Biochemist: The target is a PadR-like family transcriptional regulator from Halobacteria.

Target sequence: MDDLTGFQRDILYVIAGGDQLNGLAIKAELEDYYETEVHHGRLYPNLDTLGNKGLIEKGEVDRRSNYYALMARGQREIKARQAWEEQYIALSTGESTAEESTDEDEGGDDTKTESTGGELAE

Starting antibody Fv: VH: QVQLVQSGAEVKKPGASVKVSCKASGYIFTFSVMHWVRQAPGQGLEWMGRIIIQTDKKKYAPRLQDRVTMTRDTSTSTVYMELSSLRSEDTAVYYCARFDYDEEEYSDYWGQGTTVTVSS VL: DVVMTQSPLSLPVTLGQPASISCKSSQSVVDSDGYTFLNWFQQRPGQSPRRLIYEMSNRLSGVPDRFSGSGSGTDFTLKISRVEAEDVGVYYCMQSLYGPLTFGQGTRLEIK

In silico complex, binder last:
């Protein structure tokens, strides 16, 4: 995880939250978060990098249709990263559900859940 | 061969709703994003929104978001666009469109269009 | 919303002569990586639209090479080097970087 760009981490989280996502679905999920188009020339080389690092697998459904899934190493790396992030994240929302403030995946990604980014084409 | 076949023309009264279907064939339906675009008579193109088929997530044009609903049925490979509280300015041809990228090239596919006429 | 403004709105052209259509965006449609999200569509009489150009200058498969696109951040041009009878129709620019996706008003190309 420490050798990944922020974009590559975002890709991993999208893949982890889905079920054998196609590249178009990954692209659209990122665009919803970023509120801008994500160019395929940015996305697909980074998918290849994540595959070469053994974090995701690329499966073929037919000649030009591929899916992406998290490998076991990728699952472990995400869990380890979340645990590490929790040490530094202050939970200011006041939701103390019997958990320590360093233990949860709260706002370590200061995500603005804006709804406008997902209308990007392609 | 990819095809998008839309439902037939509709005539509606103001205040009613319309639901236009777009049946897809010739590709993996769940590996797609479907857009809807409309065109009023003598006017330009207006993007209405899109649906990510695999995840069922929708994004609508802000101007329409209170009145438009997009859904899909993966068992019939069909996308639906429903527009409620119809007004005369909603009279238009409604298109479904798929903008595809297969990791080598773009391929665009459009439905034939569905004419919706709203008149009192 | 990003406003796309086309000129001219009506373009009569003599067969075999060049045509040029301008499109201006109210803000840059270039992302942080330098990709330009400007598209050109053609709509022939009685037909669905089709995309001719993506990313400012790239033709889709099956689009004749007499169509070319150029421009910079907010100013874009579609050129037809030699207009043919089948080119009659309305041409739209569209930006796809920011939501909602927005089209220009259209340019009607006619043979005079």
């Amino acid at each position: 995880m420490d050798d990944l760009t922020g974009f590559q981490r975002d890709i991993l989280y999208v893949i982890a939250g889905g079920d054998q996502l196609n590249g178009l679905a990954i692209k659209a999920e990122l665009e919803d978060y970023y509120e801008t188009e994500v160019h395929h020339g940015r996305l697909y080389p980074n998918l290849d990098t994540l595959g070469n690092k053994g974090l995701i697998e690329k499966g073929e459904v037919d000649r030009r249709s591929n899916y992406y899934a998290l490998m076991a190493r990728g699952q472990r790396e995400i869990k380890a990263r979340q645990a590490w992030e929790e040490q530094y994240i202050a939970l200011s929302t006041g939701e103390s559900t019997a958990e320590e403030s360093t233990d949860e995946d709260e706002g370590g990604d200061d995500t603005k859940t804006e709804s406008t980014g997902g209308e990007l084409a392609e | 061969q990819v095809q998008l076949v839309q439902s037939g023309a509709e005539v509606k009264k103001p205040g009613a709703s319309v639901k236009v279907s777009c049946k897809a064939s010739g590709y993996i339906f769940t590996f797609s994003v479907m857009h809807w675009v409309r065109q009023a008579p003598g006017q330009g193109l207006e993007w209405m929104g899109r649906i990510i088929i695999q995840t069922d997530k929708k994004k609508y044009a802000p101007r329409l978001q209170d009145r438009v609903t997009m859904t899909r049925d993966t068992s019939t490979s069909t996308v639906y666009m429903e527009l409620s509280s119809l007004r005369s300015e909603d009279t238009a041809v409604y298109y479904c469109a798929r903008f595809d990228y297969d990791e080598e090239e773009y391929s665009d596919y459009w439905g034939q269009g569905t004419t919706v006429t709203v008149s009192s | 919303d990003v406003v796309m403004t086309q000129s001219p709105l009506s373009l009569p052209v003599t067969l075999g002569q060049p045509a040029s259509i301008s499109c201006k965006s109210s803000q840059s449609v270039v992302d942080s990586d330098g990709y330009t999200f400007l598209n050109w569509f053609q709509q022939r009489p009685g037909q669905s639209p089709r995309r001719l150009i993506y990313e400012m200058s790239n033709r889709l498969s099956g689009v004749p090479d007499r169509f070319s696109g150029s421009g910079s951040g907010t100013d874009f041009t579609l050129k037809i080097s030699r207009v043919e009878a089948e080119d009659v129709g309305v041409y739209y620019c569209m930006q796809s970087l920011y939501g909602p996706l927005t089209f220009g008003q259209g340019t009607r190309l006619e043979i005079k």

Every structure here, and every verdict on binding, is computed rather than measured.

Numbering sequentially along each chain, what does arginine in place of VL Tyr98, in CDR-L3, do?

Structural biologist: The mutant ranks about the same, so the starting design remains the running best. Tyrosine rests against target Thr36, whereas arginine only grazes target Glu35 and Thr36, forming no salt bridge despite the nearby acid.

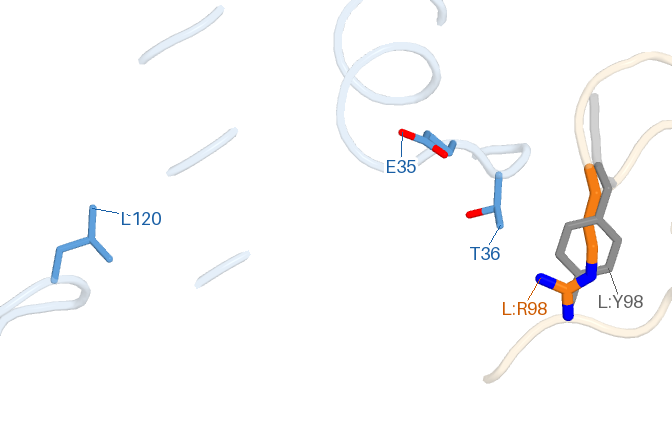
Arginine (orange) in place of VL Tyr98 (gray), with target Glu35, Thr36 and Leu120 in blue. Throughout, dashed lines are the polar contacts of just the one model drawn; the text follows the consensus of the predictions, so the two can differ.

Biochemist: What about tryptophan in place of VH Tyr106, in CDR-H3, with histidine in place of VL Tyr35, in CDR-L1?

Structural biologist: Predicted binding is essentially unchanged, and neither swap is kept. Tryptophan preserves the hydrogen bond and packing with target His40. The smaller histidine still meets target His39 but no longer reaches target Gly41.

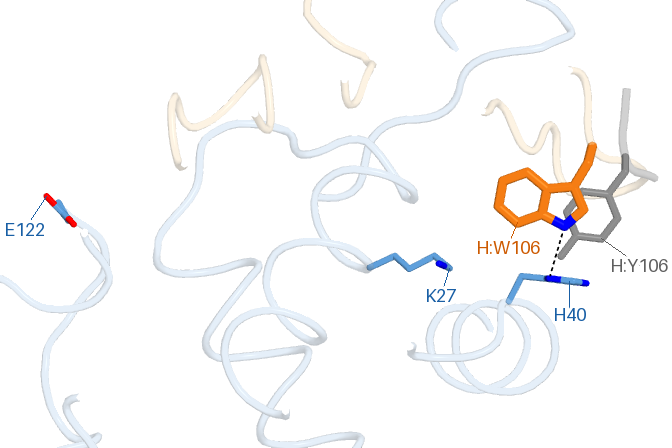
Tryptophan in place of VH Tyr106, with target Lys27, His40 and Glu122.

Biochemist: And glutamine in place of VH Phe31, in CDR-H1?

Structural biologist: It ranks level with the running best and is set aside. The ring lies against target Asn22, Val61 and Ser65. Glutamine gives up the valine but hydrogen-bonds to the asparagine, so polar gains may offset lost packing.

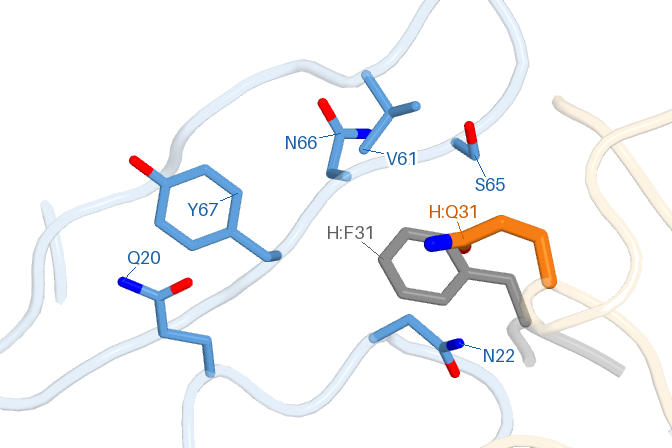
Glutamine in place of VH Phe31, with target Asn22, Val61 and Ser65.

Biochemist: How about serine in place of VH Lys59, in CDR-H2, with arginine in place of VL Phe37, in CDR-L1?

Structural biologist: That is a large predicted loss. Serine loses the lysine's salt bridge to target Asp32 and its contact with target Gly118 and Glu119. Where phenylalanine simply packs, arginine forms a salt bridge to target Glu37 and a hydrogen bond to target His39. Attractive as those look, either swap could be responsible.

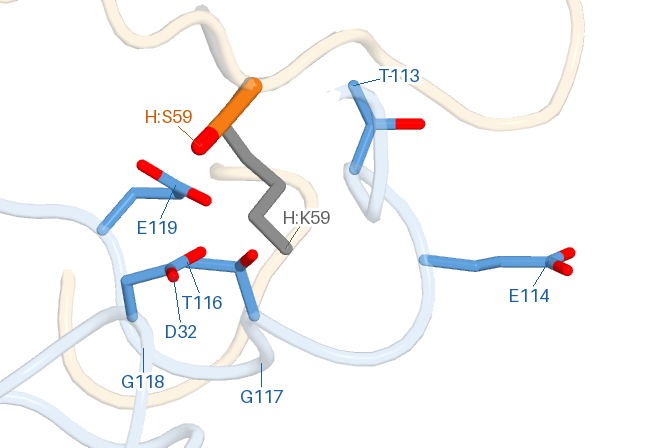
Serine in place of VH Lys59, with target Asp32, Thr116, Gly118 and Glu119.

Biochemist: Suppose arginine in place of VL Tyr98 comes with arginine in place of VH Glu105, in CDR-H3?

Structural biologist: The ranking hardly moves, and the running best stands. VL Arg98 again only skims the surface. Reversing the charge at VH 105 removes its salt bridge to target Arg64, and as the binder shifts, VH Glu104 loses its own. That suggests these bridges are dispensable.

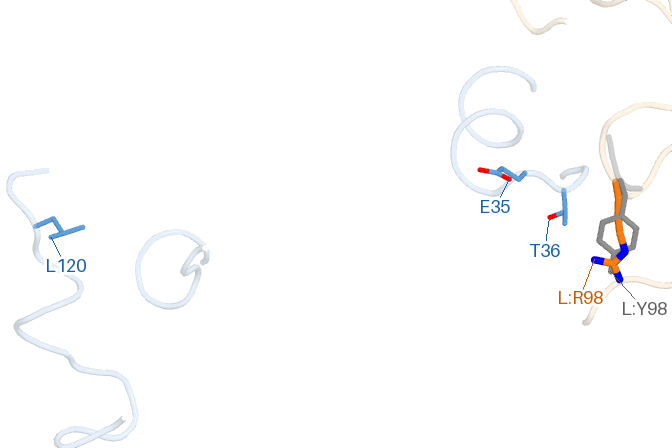
Arginine in place of VL Tyr98, with target Glu35, Thr36 and Leu120.

Biochemist: What happens with phenylalanine in place of VH Ile52, in CDR-H2?

Structural biologist: It is a poorer predicted binder. Isoleucine fits against Ala25 and Ala28 on a target helix, while the ring keeps only the latter. The binder moves, and VH Thr55 loses its hydrogen bond to target Glu29. The ring is probably too bulky for this close approach.

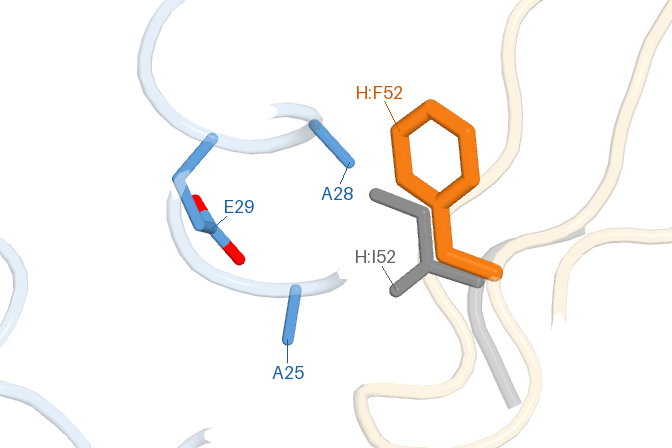
Phenylalanine in place of VH Ile52, with target Ala25, Ala28 and Glu29.

Biochemist: And tyrosine in place of VH Glu104, in CDR-H3?

Structural biologist: This ranks better and becomes the running best. A salt bridge to target Arg64 gives way to packing against that same arginine. An aromatic face can suit the flat guanidinium group and costs less to desolvate than a carboxylate. That may outweigh the hydrogen bonds to target His40 that VH Tyr101 and Tyr106 lose.

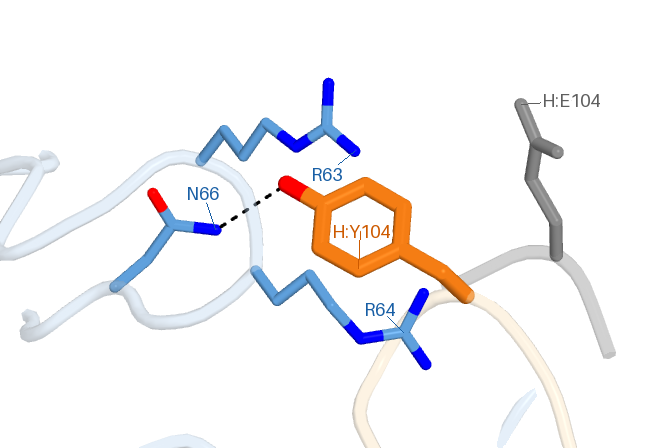
Tyrosine in place of VH Glu104, with target Arg63, Arg64 and Asn66.

Biochemist: On either side of it, what about isoleucine in place of VH Glu103 and aspartate in place of VH Glu105?

Structural biologist: The pair ranks worse. Isoleucine touches target His40 and Tyr44 but cannot make the glutamate's hydrogen bonds to target Asn66 and Tyr68. The shorter aspartate lets go of target Arg64, and the binder shifts. Since an earlier mutant tolerates losing that bridge, I suspect the isoleucine, though it is not isolated.

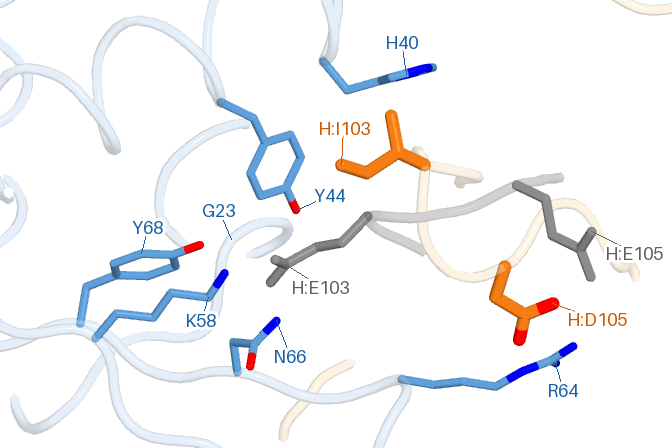
Isoleucine in place of VH Glu103 and aspartate in place of VH Glu105, with target His40, Tyr44, Arg64, Asn66 and Tyr68.

Biochemist: What comes of glutamine in place of VH Ser107, in CDR-H3, with arginine in place of VL Gly99, in CDR-L3?

Structural biologist: A predicted gain, and both join the running best. Neither original residue touches the target consistently. With the binder repositioned, glutamine brushes target Arg64, while arginine forms salt bridges to target Glu31 and Glu37. Engaging that acidic patch is a plausible explanation, but the swaps' contributions cannot be separated.

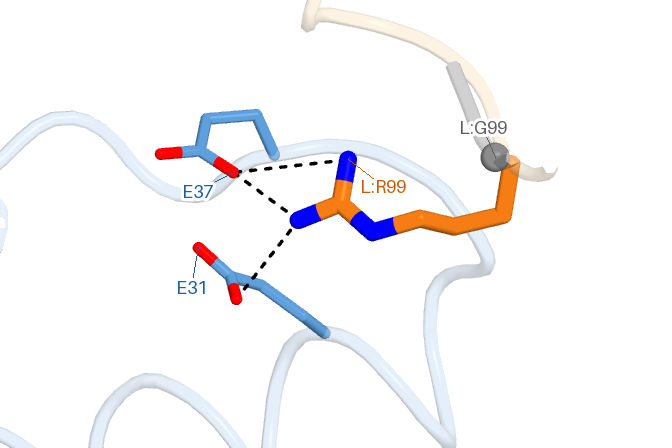
Arginine in place of VL Gly99, with target Glu31 and Glu37.

Biochemist: Within CDR-H3, how about serine in place of VH Tyr101 and glycine in place of VH Glu105?

Structural biologist: The mutant is a better predicted binder, so both carry forward. Serine hydrogen-bonds to target His40 where the ring only packs, and glycine gives up the salt bridge to target Arg64. The binder resettles, bringing VH Asp100 against target Leu24, and VH Asp102 against target Leu24 and Tyr44. Together, the smaller residues may let the loop sit closer.

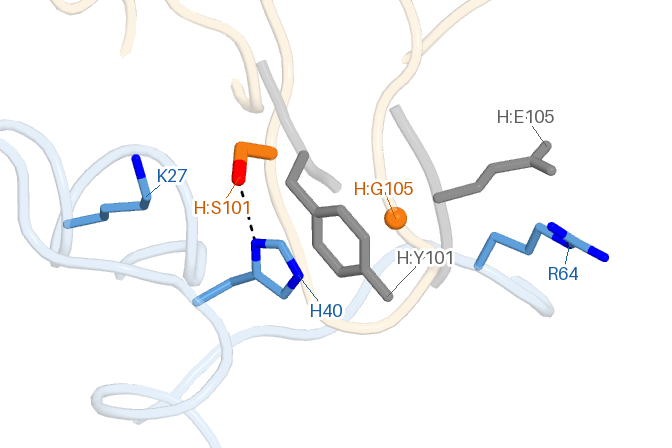
Serine in place of VH Tyr101 and glycine in place of VH Glu105, with target Lys27, His40 and Arg64.

Biochemist: And tyrosine in place of VH Val33, in CDR-H1, with glycine back in place of VL Arg99?

Structural biologist: It ranks far worse. Tyrosine extends the valine's contact with target Leu24 to target Ala28, hydrogen-bonding to the backbone of both. But glycine erases the salt bridges to target Glu31 and Glu37, and VH Ile52 and Thr55 come away from target Glu29. Lost charge pairing and crowding could both contribute.

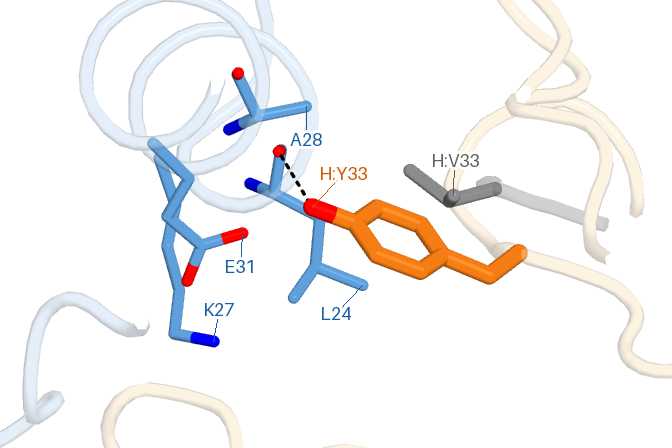
Tyrosine in place of VH Val33, with target Leu24, Lys27, Ala28 and Glu31.

Biochemist: In CDR-H2, what about tyrosine in place of VH Ile52 and alanine in place of VH Lys59?

Structural biologist: That makes a much poorer predicted binder. Tyrosine gains a hydrogen bond to target Glu31 but loses the isoleucine's contact with target Ala25 and Glu29, and VH Thr55 again disengages. Alanine removes what is by now only a faint touch on target Asp32 and Glu35. The resemblance to phenylalanine at VH 52 suggests that rings fit badly there, although alanine may add to the loss.

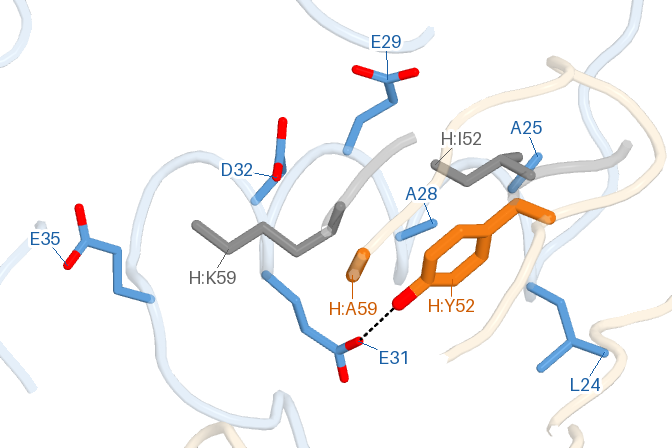
Tyrosine in place of VH Ile52 and alanine in place of VH Lys59, with target Ala25, Ala28, Glu29, Glu31 and Asp32.

Biochemist: How does arginine in place of VH Lys59 fare with threonine in place of VL Asp31, in CDR-L1?

Structural biologist: There is no clear predicted change, so neither stays. Arginine turns the lysine's glancing contact into a salt bridge and a backbone hydrogen bond with target Asp32. Threonine drops a marginal contact with target His39. The contacts do not explain why the new bonds bring no benefit.

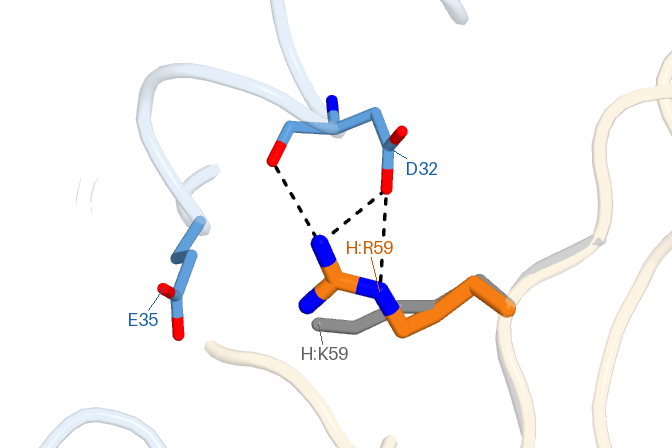
Arginine in place of VH Lys59, with target Asp32 and Glu35 and the old binder overlaid on the new pose.

Biochemist: And alanine in place of VL Leu97, in CDR-L3?

Structural biologist: It ranks about the same, and leucine stays. Both residues make a backbone-to-backbone hydrogen bond with target Glu37, which presumably explains why trimming the side chain matters little.

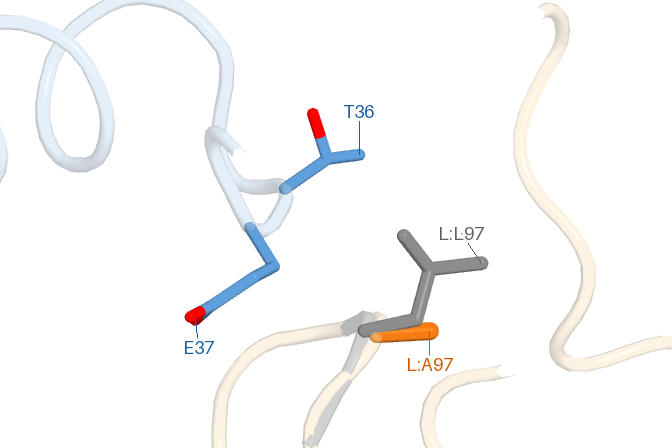
Alanine in place of VL Leu97, with target Thr36 and Glu37.

Biochemist: What about tyrosine in place of VH Lys59 with alanine in place of VL Tyr35?

Structural biologist: Together they bring a predicted loss. Tyrosine, like lysine, only skirts target Asp32 and Glu35. Alanine retains little of the ring's contact with target His39, and CDR-H3 loses some packing against target Leu24 and Tyr44. The missing ring may matter, since histidine is tolerated at VL 35, but neither swap appears alone.

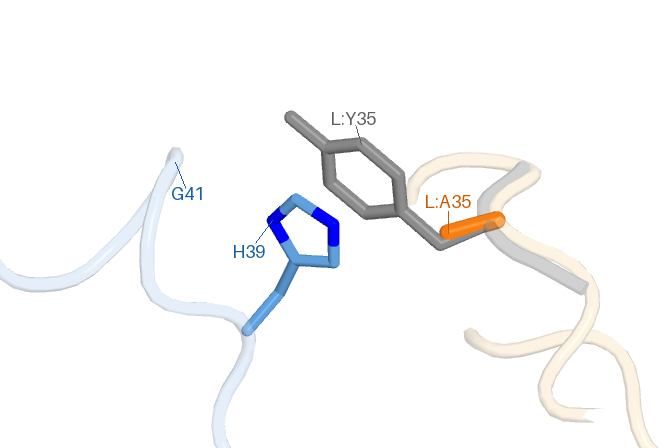
Alanine in place of VL Tyr35, with target His39 and Gly41.

Biochemist: And methionine in place of VH Val33 with tyrosine in place of VL Phe37?

Structural biologist: This mutant ranks worse. Tyrosine keeps the phenylalanine's packing against target Glu37 and His39, but methionine scarcely meets target Leu24, where valine sits. VH Ile52 and Thr55 lose target Glu29, as in the mutant with tyrosine at VH 33, hinting that extra bulk there displaces the binder.

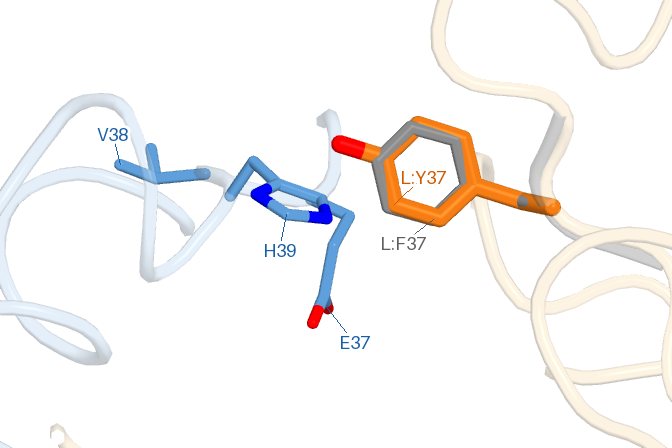
Tyrosine in place of VL Phe37, with target Glu37, Val38 and His39.

Biochemist: What if tyrosine in place of VL Phe37 is paired with arginine in place of VL Tyr98?

Structural biologist: Predicted binding holds steady, and the running best is unchanged. The new ring keeps its contact with target Glu37 and His39, while arginine again loosens the contact with target Thr36. This points toward methionine as the trouble in the previous mutant.

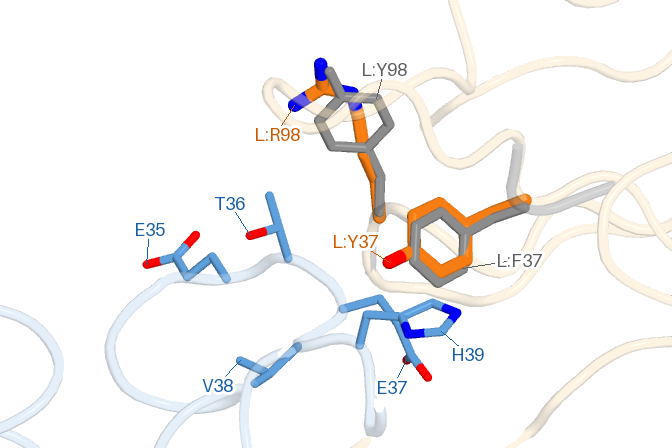
Tyrosine in place of VL Phe37 and arginine in place of VL Tyr98, with target Glu35, Thr36, Glu37 and His39.

Biochemist: Which design is best overall?

Structural biologist: The one carrying VH Ser101, Tyr104, Gly105 and Gln107 with VL Arg99. It ranks far better than the start, and its interface is predicted with confidence.

Final design: VH: QVQLVQSGAEVKKPGASVKVSCKASGYIFTFSVMHWVRQAPGQGLEWMGRIIIQTDKKKYAPRLQDRVTMTRDTSTSTVYMELSSLRSEDTAVYYCARFDSDEYGYQDYWGQGTTVTVSS VL: DVVMTQSPLSLPVTLGQPASISCKSSQSVVDSDGYTFLNWFQQRPGQSPRRLIYEMSNRLSGVPDRFSGSGSGTDFTLKISRVEAEDVGVYYCMQSLYRPLTFGQGTRLEIK

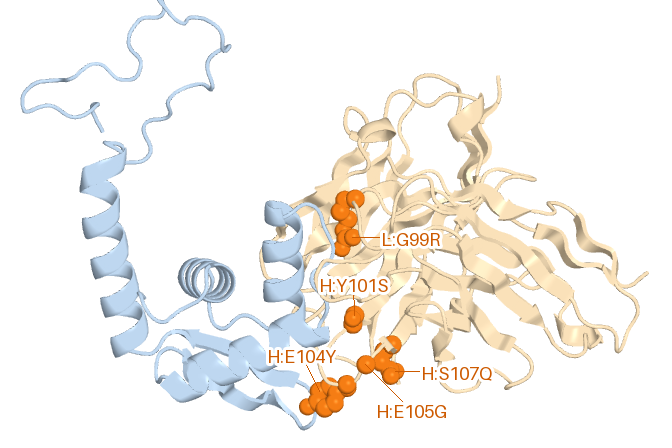
The whole final complex, with the target pale blue, the binder pale orange and side chains that differ from the start as orange spheres.

Biochemist: So what does this target want from a binder?

Structural biologist: The predictions favor tyrosine over glutamate at VH 104, against target Arg64, which is the only gain traced to a single swap. From paired swaps, they favor arginine at VL 99, facing target Glu31 and Glu37, and small residues at VH 101 and 105, with CDR-H3 lying against target Leu24, His40 and Tyr44.

They also support keeping compact, branched hydrophobic residues at VH 33 and 52 against the target helix, with VH Thr55 and Lys57 engaging target Glu29. Glutamate at VH 103, near target Tyr44 and Lys58, and rings at VL 35 and 37, beside target His39, look worth retaining. The models discourage rings at VH 52 and probably extra bulk at VH 33. Nor do they reward every new salt bridge: one can appear while predicted binding stays level or falls.